Student: The target is a DNA-binding protein from Microbacteriaceae: MTTAILDAVQVSPFLTEAQAASRLGVVPKTLRNWRSARTGPPALRLGRSVRYHIEGLDGWALEQTAA

The starting design is an antibody Fv, numbered sequentially along each chain: VH: QVQLVQSGAEVKKPGASVKVSCRASGYNFKIHAHSWVRQAPGQGLEWMGWIMALFDKTDYSQKLQGRVTMTTDTSTNTVYMELRTLQSDDTAVYYCARGSASNIEGYNTPDLDVWGQGTTVTVSS VL: DVVMTQSPLSLPVTLGQPASISCRSSQSLLDSNGNNFLNWFQQGPGQSPRRLIYKASNRASGVPDRFSGSGSGTDFTLKISRVEAEDVGVYYCMQTLHKPPTFGGGTKVEIK

How does it sit on the target?

Tutor: All structures and outcomes here are computed, and none is a measurement. Heavy M52, L54 and F55 in CDR-H2 gather around target P42, with L54 also reaching target H53, and F55 covering target F14, A43 and L44. In CDR-H1, heavy K30 forms a salt bridge with target E55, heavy I31 lies against target G56, G59 and W60, and heavy H32 hydrogen-bonds to target E63. Heavy S102 in CDR-H3 meets target T39 and bonds to the G40 backbone. Light F37 and the backbone of light T96 hold target R38, while light K55 bonds to the backbone of target A37. This design is our first reference.

Student: What happens with L to F at heavy position 54 and F to M at heavy 55?

Tutor: Predicted affinity falls sharply. Both original residues rest against target P42, whereas the mutant cannot be placed reliably. The replacements are still hydrophobic, so shape may matter here as well as greasiness.

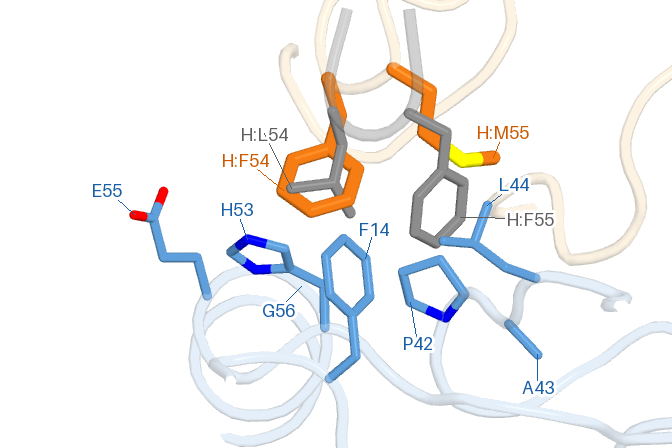
Heavy L to F at 54 and F to M at 55 near target F14, P42 and H53, with old side chains gray, new ones orange and target residues blue. Only one of the repeated predictions is pictured each time, with dashes for its possible hydrogen bonds; some don't hold up in repeat predictions, and the text doesn't count them.

Student: And L to R at heavy position 54, with F to Q at light 37?

Tutor: This mutant is predicted to bind far worse, again without a dependable pose. It puts a charge where leucine meets target P42 and H53, and removes the ring beside target R38. Either could be responsible.

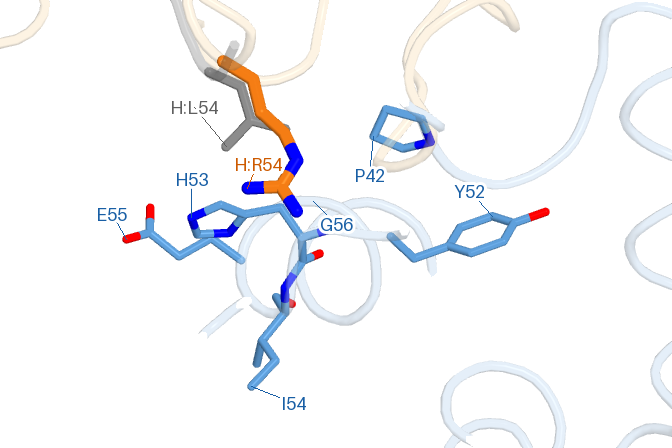
Heavy L to R at 54, laid onto the reference pose, near target P42, H53 and E55.

Student: What about K to F at heavy position 57 and F to E at light 37?

Tutor: Predicted affinity is essentially unchanged, so the reference stays. Neither residue at heavy 57 makes a lasting contact. Light E37 still lies against target R38 and adds a salt bridge, and the heavy T109 backbone also bonds to that arginine. These polar contacts may compensate for the missing ring.

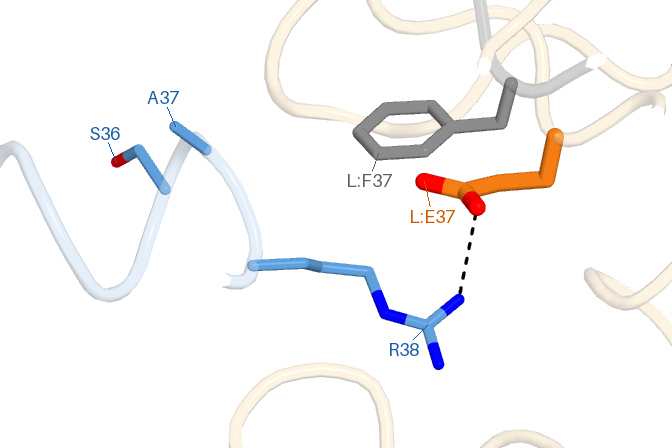
Light F to E at 37 beside target S36, A37 and R38.

Student: How about F to L at heavy position 55 and F to W at light 37?

Tutor: Predicted affinity rises, and this mutant becomes the reference. Light W37 offers target R38 a broader ring, which generally suits arginine's flat, charged end, and light N33 gains a bond to the target S36 backbone. Yet heavy L55 only grazes the patch phenylalanine covers, heavy I31 loses target G56 and W60, and heavy L54 loses target P42. The contacts do not settle which replacement helps.

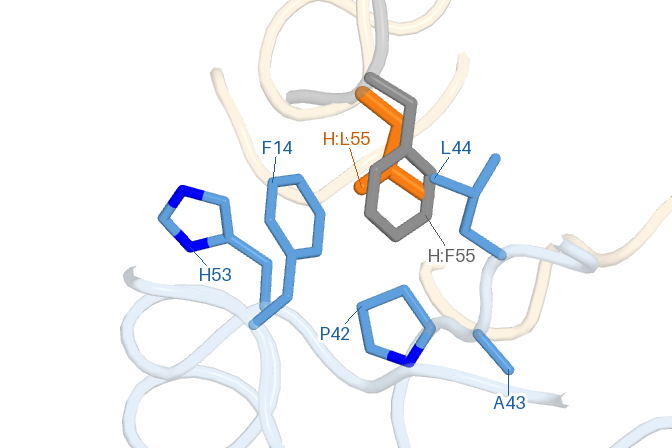
Heavy F to L at 55 beside target F14, P42, A43, L44 and H53.

Student: What do Y to E at heavy position 107 and W to S at light 37 do?

Tutor: Predicted affinity is much lower. Both rings lie against target R38 in the reference. Heavy E107 makes no persistent contact, and light T96 loses its backbone bond. Light S37 hydrogen-bonds to the arginine and light D31 gains a salt bridge with it, but these apparently cannot make up for losing both rings.

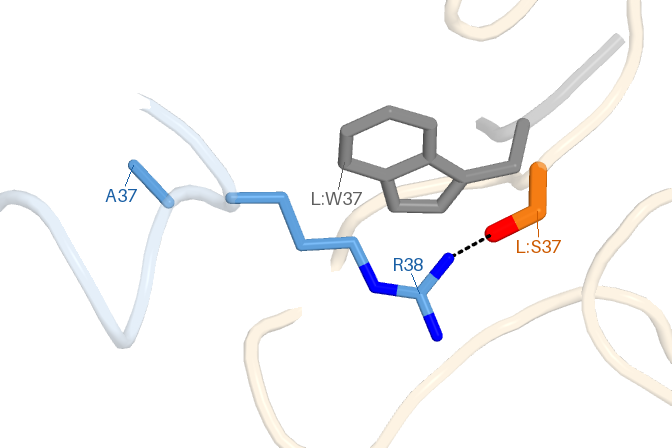
Light W to S at 37 beside target A37 and R38.

Student: Suppose we take S to H at heavy position 102 and L to F at light 97?

Tutor: Predicted affinity decreases. Compared with serine, heavy H102 reaches further, touching target R35 and R38 and bonding to the backbone from T39 to P41. Light F97 turns a faint contact with target R38 into packing and a backbone bond. These richer contacts do not explain the decline.

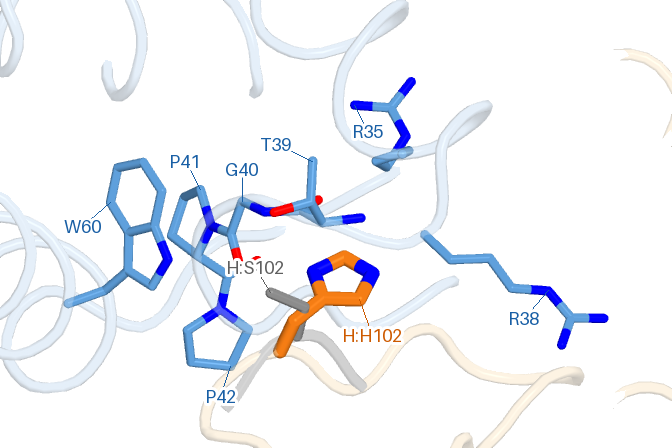
Heavy S to H at 102 near target R35, R38, T39, G40 and P41.

Student: And I to T at heavy position 31, with N to Q at light 33?

Tutor: Predicted affinity falls steeply. Heavy T31 touches target G56 instead of G59. Light Q33 stays against target S36 but lacks asparagine's hydrogen bonds, perhaps because its amide extends too far. Heavy S102 also loses its bond to target G40, so both chains give up polar contacts.

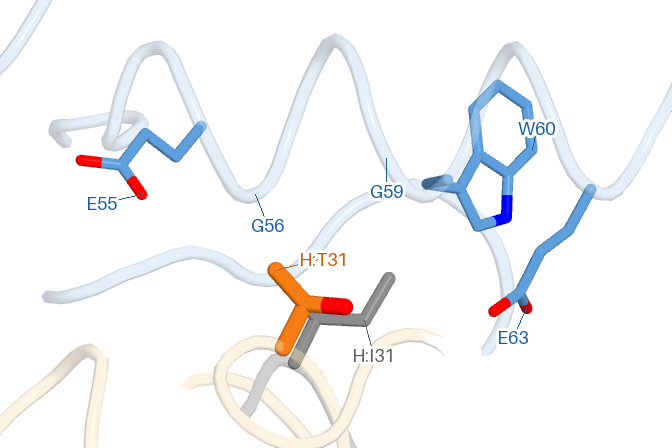
Heavy I to T at 31 near target G56, G59 and W60.

Student: What comes of S to Y at heavy position 102 and L to M at light 97?

Tutor: The mutant is predicted to bind worse. Heavy Y102 leans on target A43, giving up serine's contacts with target T39 and G40, while light M97 gains a backbone bond to target R38. A small residue may suit heavy 102, though both larger replacements come paired with a change at light 97.

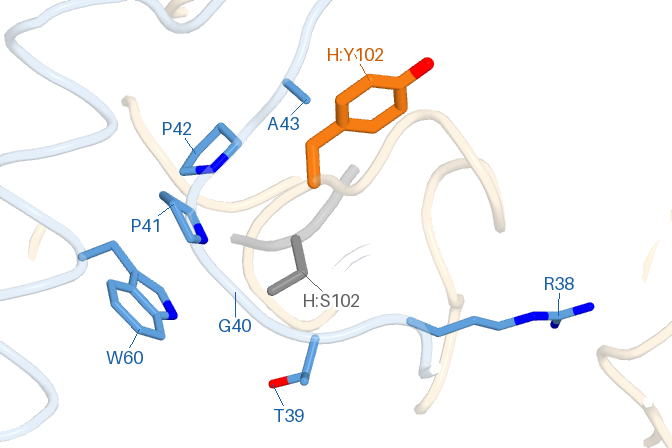
Heavy S to Y at 102 near target T39, G40 and A43.

Student: How do K to L at heavy position 30 and A to K at heavy 101 fare?

Tutor: Predicted affinity is far lower. Leucine cannot keep lysine's salt bridge with target E55. Heavy K101 reaches target W60 more fully than alanine, but brings a charge to a largely nonpolar spot. Either cost could outweigh the added packing.

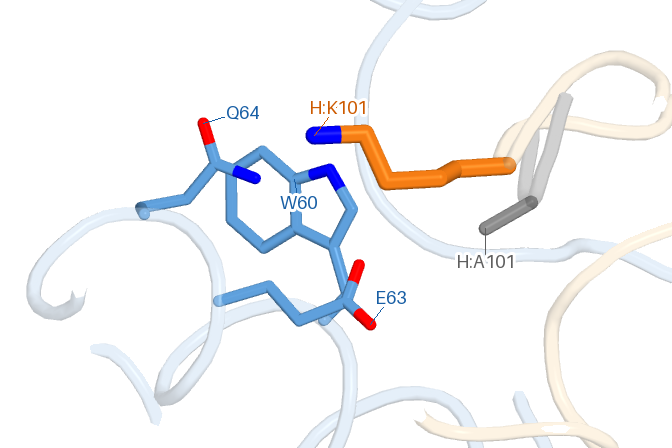
Heavy A to K at 101 near target W60, E63 and Q64.

Student: What about H to R at heavy position 32 and L to Y at heavy 54?

Tutor: Predicted affinity decreases greatly, and no trustworthy pose emerges. In the reference, heavy H32 bonds to target E63 and heavy L54 fits against target H53 and E55. Arginine could pair with glutamate in principle, but one or both larger side chains may not fit.

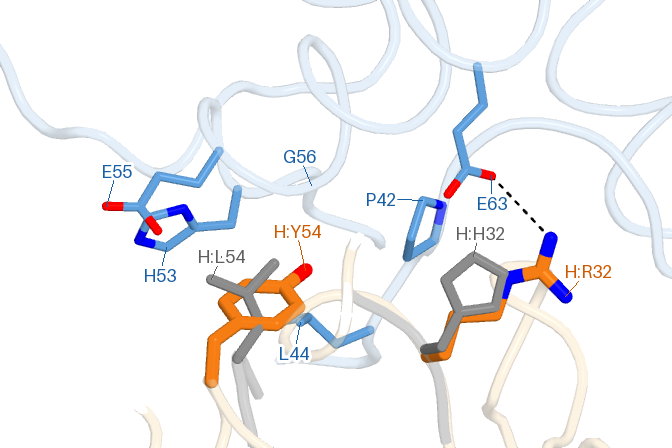
Heavy L to Y at 54 and H to R at 32 near target H53, E55 and E63.

Student: And I to G at heavy position 31, with Y to F at heavy 107?

Tutor: It is predicted to bind much worse. Glycine removes the side chain resting on target G59, and heavy F107, lacking tyrosine's hydroxyl, only skims target R38. Hydrogen bonds to target S36 and G40 disappear too. As with threonine, this hints that heavy 31 needs hydrophobic bulk to cover the helix surface left open by the target's glycines.

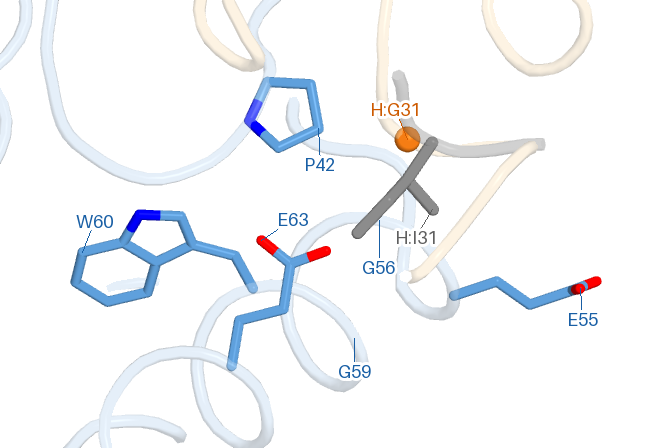
Heavy I to G at 31 near target P42, G56, G59 and W60.

Student: What follows from I to R at heavy position 104 and L to V at light 97?

Tutor: Predicted affinity is lower. Heavy I104 sits against target A43, whereas arginine only brushes target R45, a like charge. Light 97 remains marginal to target R38. The pose shifts and heavy S102 loses its hold on target T39 and G40, possibly a consequence of charge repulsion.

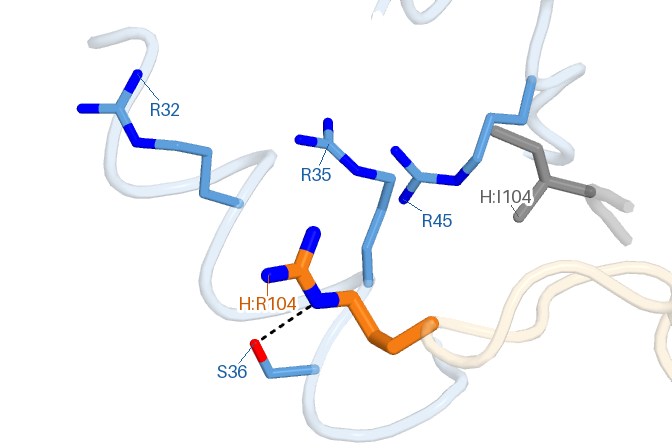
Heavy I to R at 104 near target R35 and R45, with the old binder laid onto the new pose.

Student: How about Y to D at heavy position 27 and N to S at light 35?

Tutor: Predicted affinity falls. Heavy 27 has no stable target contact either way. Light S35 loses asparagine's slight touch on target A37, and light N33 loses a bond to target S36, although heavy N28 gains bonds to target G59 and E63. These mixed changes leave the cause unclear.

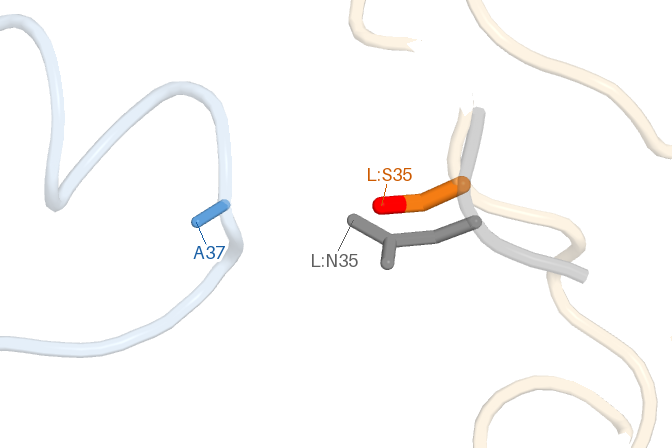
Light N to S at 35 beside target A37.

Student: And N to D at light position 35, with W to F at light 37?

Tutor: Predicted affinity stays about level, and the reference is kept. Light D35 makes no consistent contact, while light F37 rests against target R38 as tryptophan does. That arginine loses its bond to light T96 but gains contact with heavy I104. Either ring seems workable at light 37.

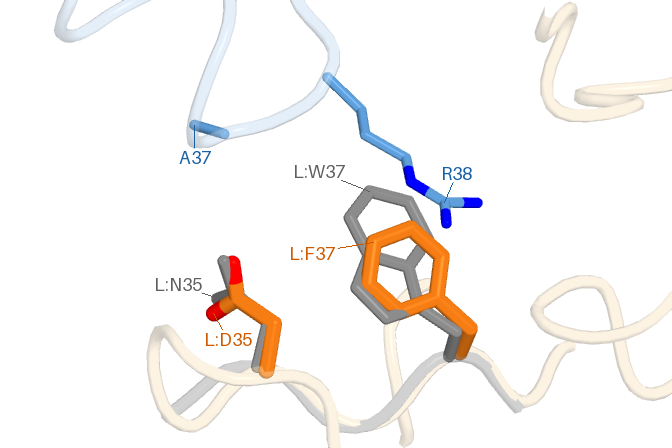
Light W to F at 37 and N to D at 35 beside target A37 and R38.

Student: What happens with H to I at heavy position 32 and L to H at heavy 54?

Tutor: Predicted affinity falls a long way, and the pose is too uncertain to describe. Isoleucine cannot supply histidine's side-chain bond to target E63, and heavy H54 puts a polar ring where leucine meets target H53 and E55. Replacing that leucine again coincides with an unreliable pose, though it never changes alone.

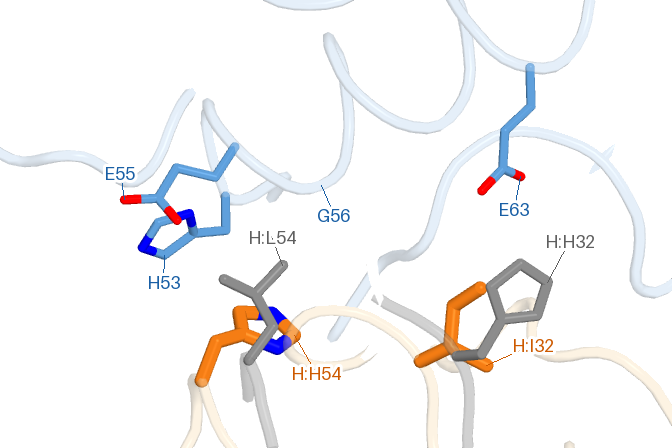
Heavy L to H at 54 and H to I at 32 near target H53, E55 and E63.

Student: What about A to P at heavy position 101 and N to Y at light 35?

Tutor: Predicted affinity increases, making this mutant the reference. Heavy P101 nestles against target P42 and W60, which alanine hardly reaches. Light Y35 covers target S36 and A37, where asparagine offers only a glancing touch. Hydrogen bonds to the target S36 and G40 backbones are lost, so the fuller packing plausibly outweighs them, though neither replacement can be credited separately.

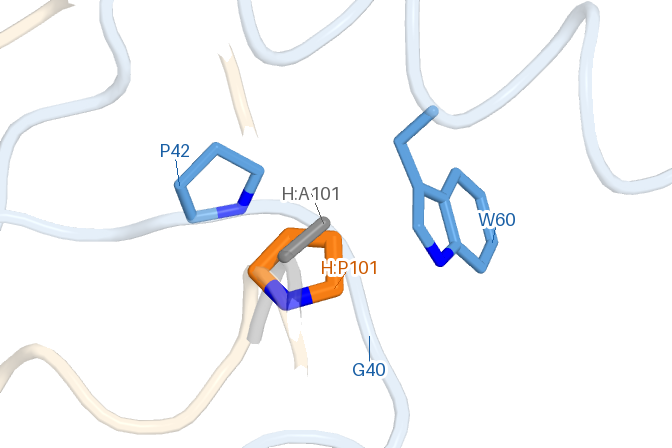
Heavy A to P at 101 near target G40, P42 and W60.

Student: And K to L at light position 55, with T to W at light 96?

Tutor: Predicted affinity is markedly lower. Light K55's bond to the target A37 backbone and light T96's backbone bond to target R38 both vanish, and neither new residue holds a contact. Leucine has no side-chain donor, and tryptophan's bulk may displace the backbone. Heavy S102 regains its bond to target G40, apparently too little to compensate.

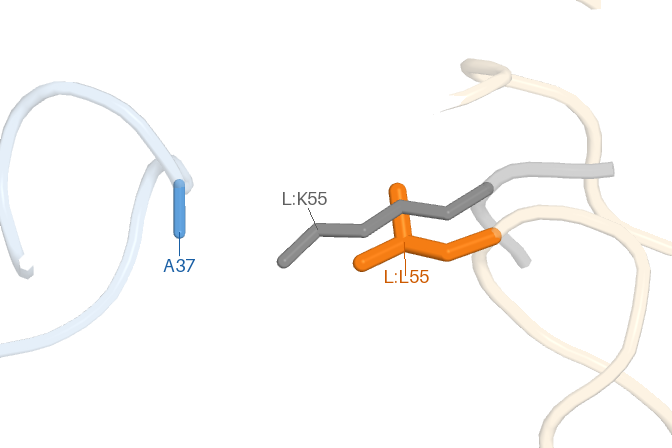
Light K to L at 55 beside target A37.

Student: Which design comes out best overall?

Tutor: The one carrying F to L at heavy 55, A to P at heavy 101, N to Y at light 35 and F to W at light 37. It is predicted to bind far better than the start, with a confidently modelled interface.

Its sequence is: VH: QVQLVQSGAEVKKPGASVKVSCRASGYNFKIHAHSWVRQAPGQGLEWMGWIMALLDKTDYSQKLQGRVTMTTDTSTNTVYMELRTLQSDDTAVYYCARGSPSNIEGYNTPDLDVWGQGTTVTVSS VL: DVVMTQSPLSLPVTLGQPASISCRSSQSLLDSNGYNWLNWFQQGPGQSPRRLIYKASNRASGVPDRFSGSGSGTDFTLKISRVEAEDVGVYYCMQTLHKPPTFGGGTKVEIK

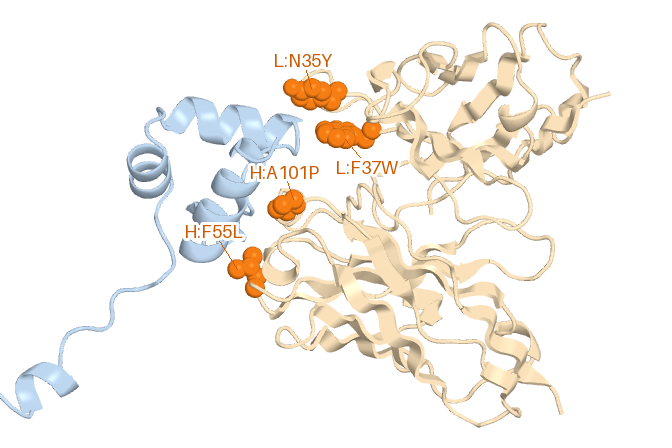
The final complex, with the target pale blue, the binder pale orange and side chains that differ from the start as orange spheres.

Student: So what does this target want from a binder?

Tutor: Replacements come in pairs, so preferences at single positions are inferences. Around target S36 to R38, the predictions favor aromatic residues at light 35 and 37 and tyrosine at heavy 107, supported by light N33 and by hydrogen bonds from light K55 and the T96 backbone. Glutamate also seems tolerated at light 37.

Around target P42, H53 and W60, they favor modestly sized nonpolar side chains: heavy M52, L54, L55 and P101. Along the target helix, they favor heavy K30 opposite E55, heavy I31 over G59 and W60, and heavy H32 bonding to E63. In the final model, heavy E105 also forms salt bridges with target R35 and R45.

The predictions discourage rings or arginine at heavy 54, smaller residues at heavy 31, large ones at heavy 102, positive charges at heavy 101 or 104, and stripping both rings from around target R38. They favor filling loosely packed spots while keeping the main polar anchors, since added contacts alone do not ensure higher predicted affinity.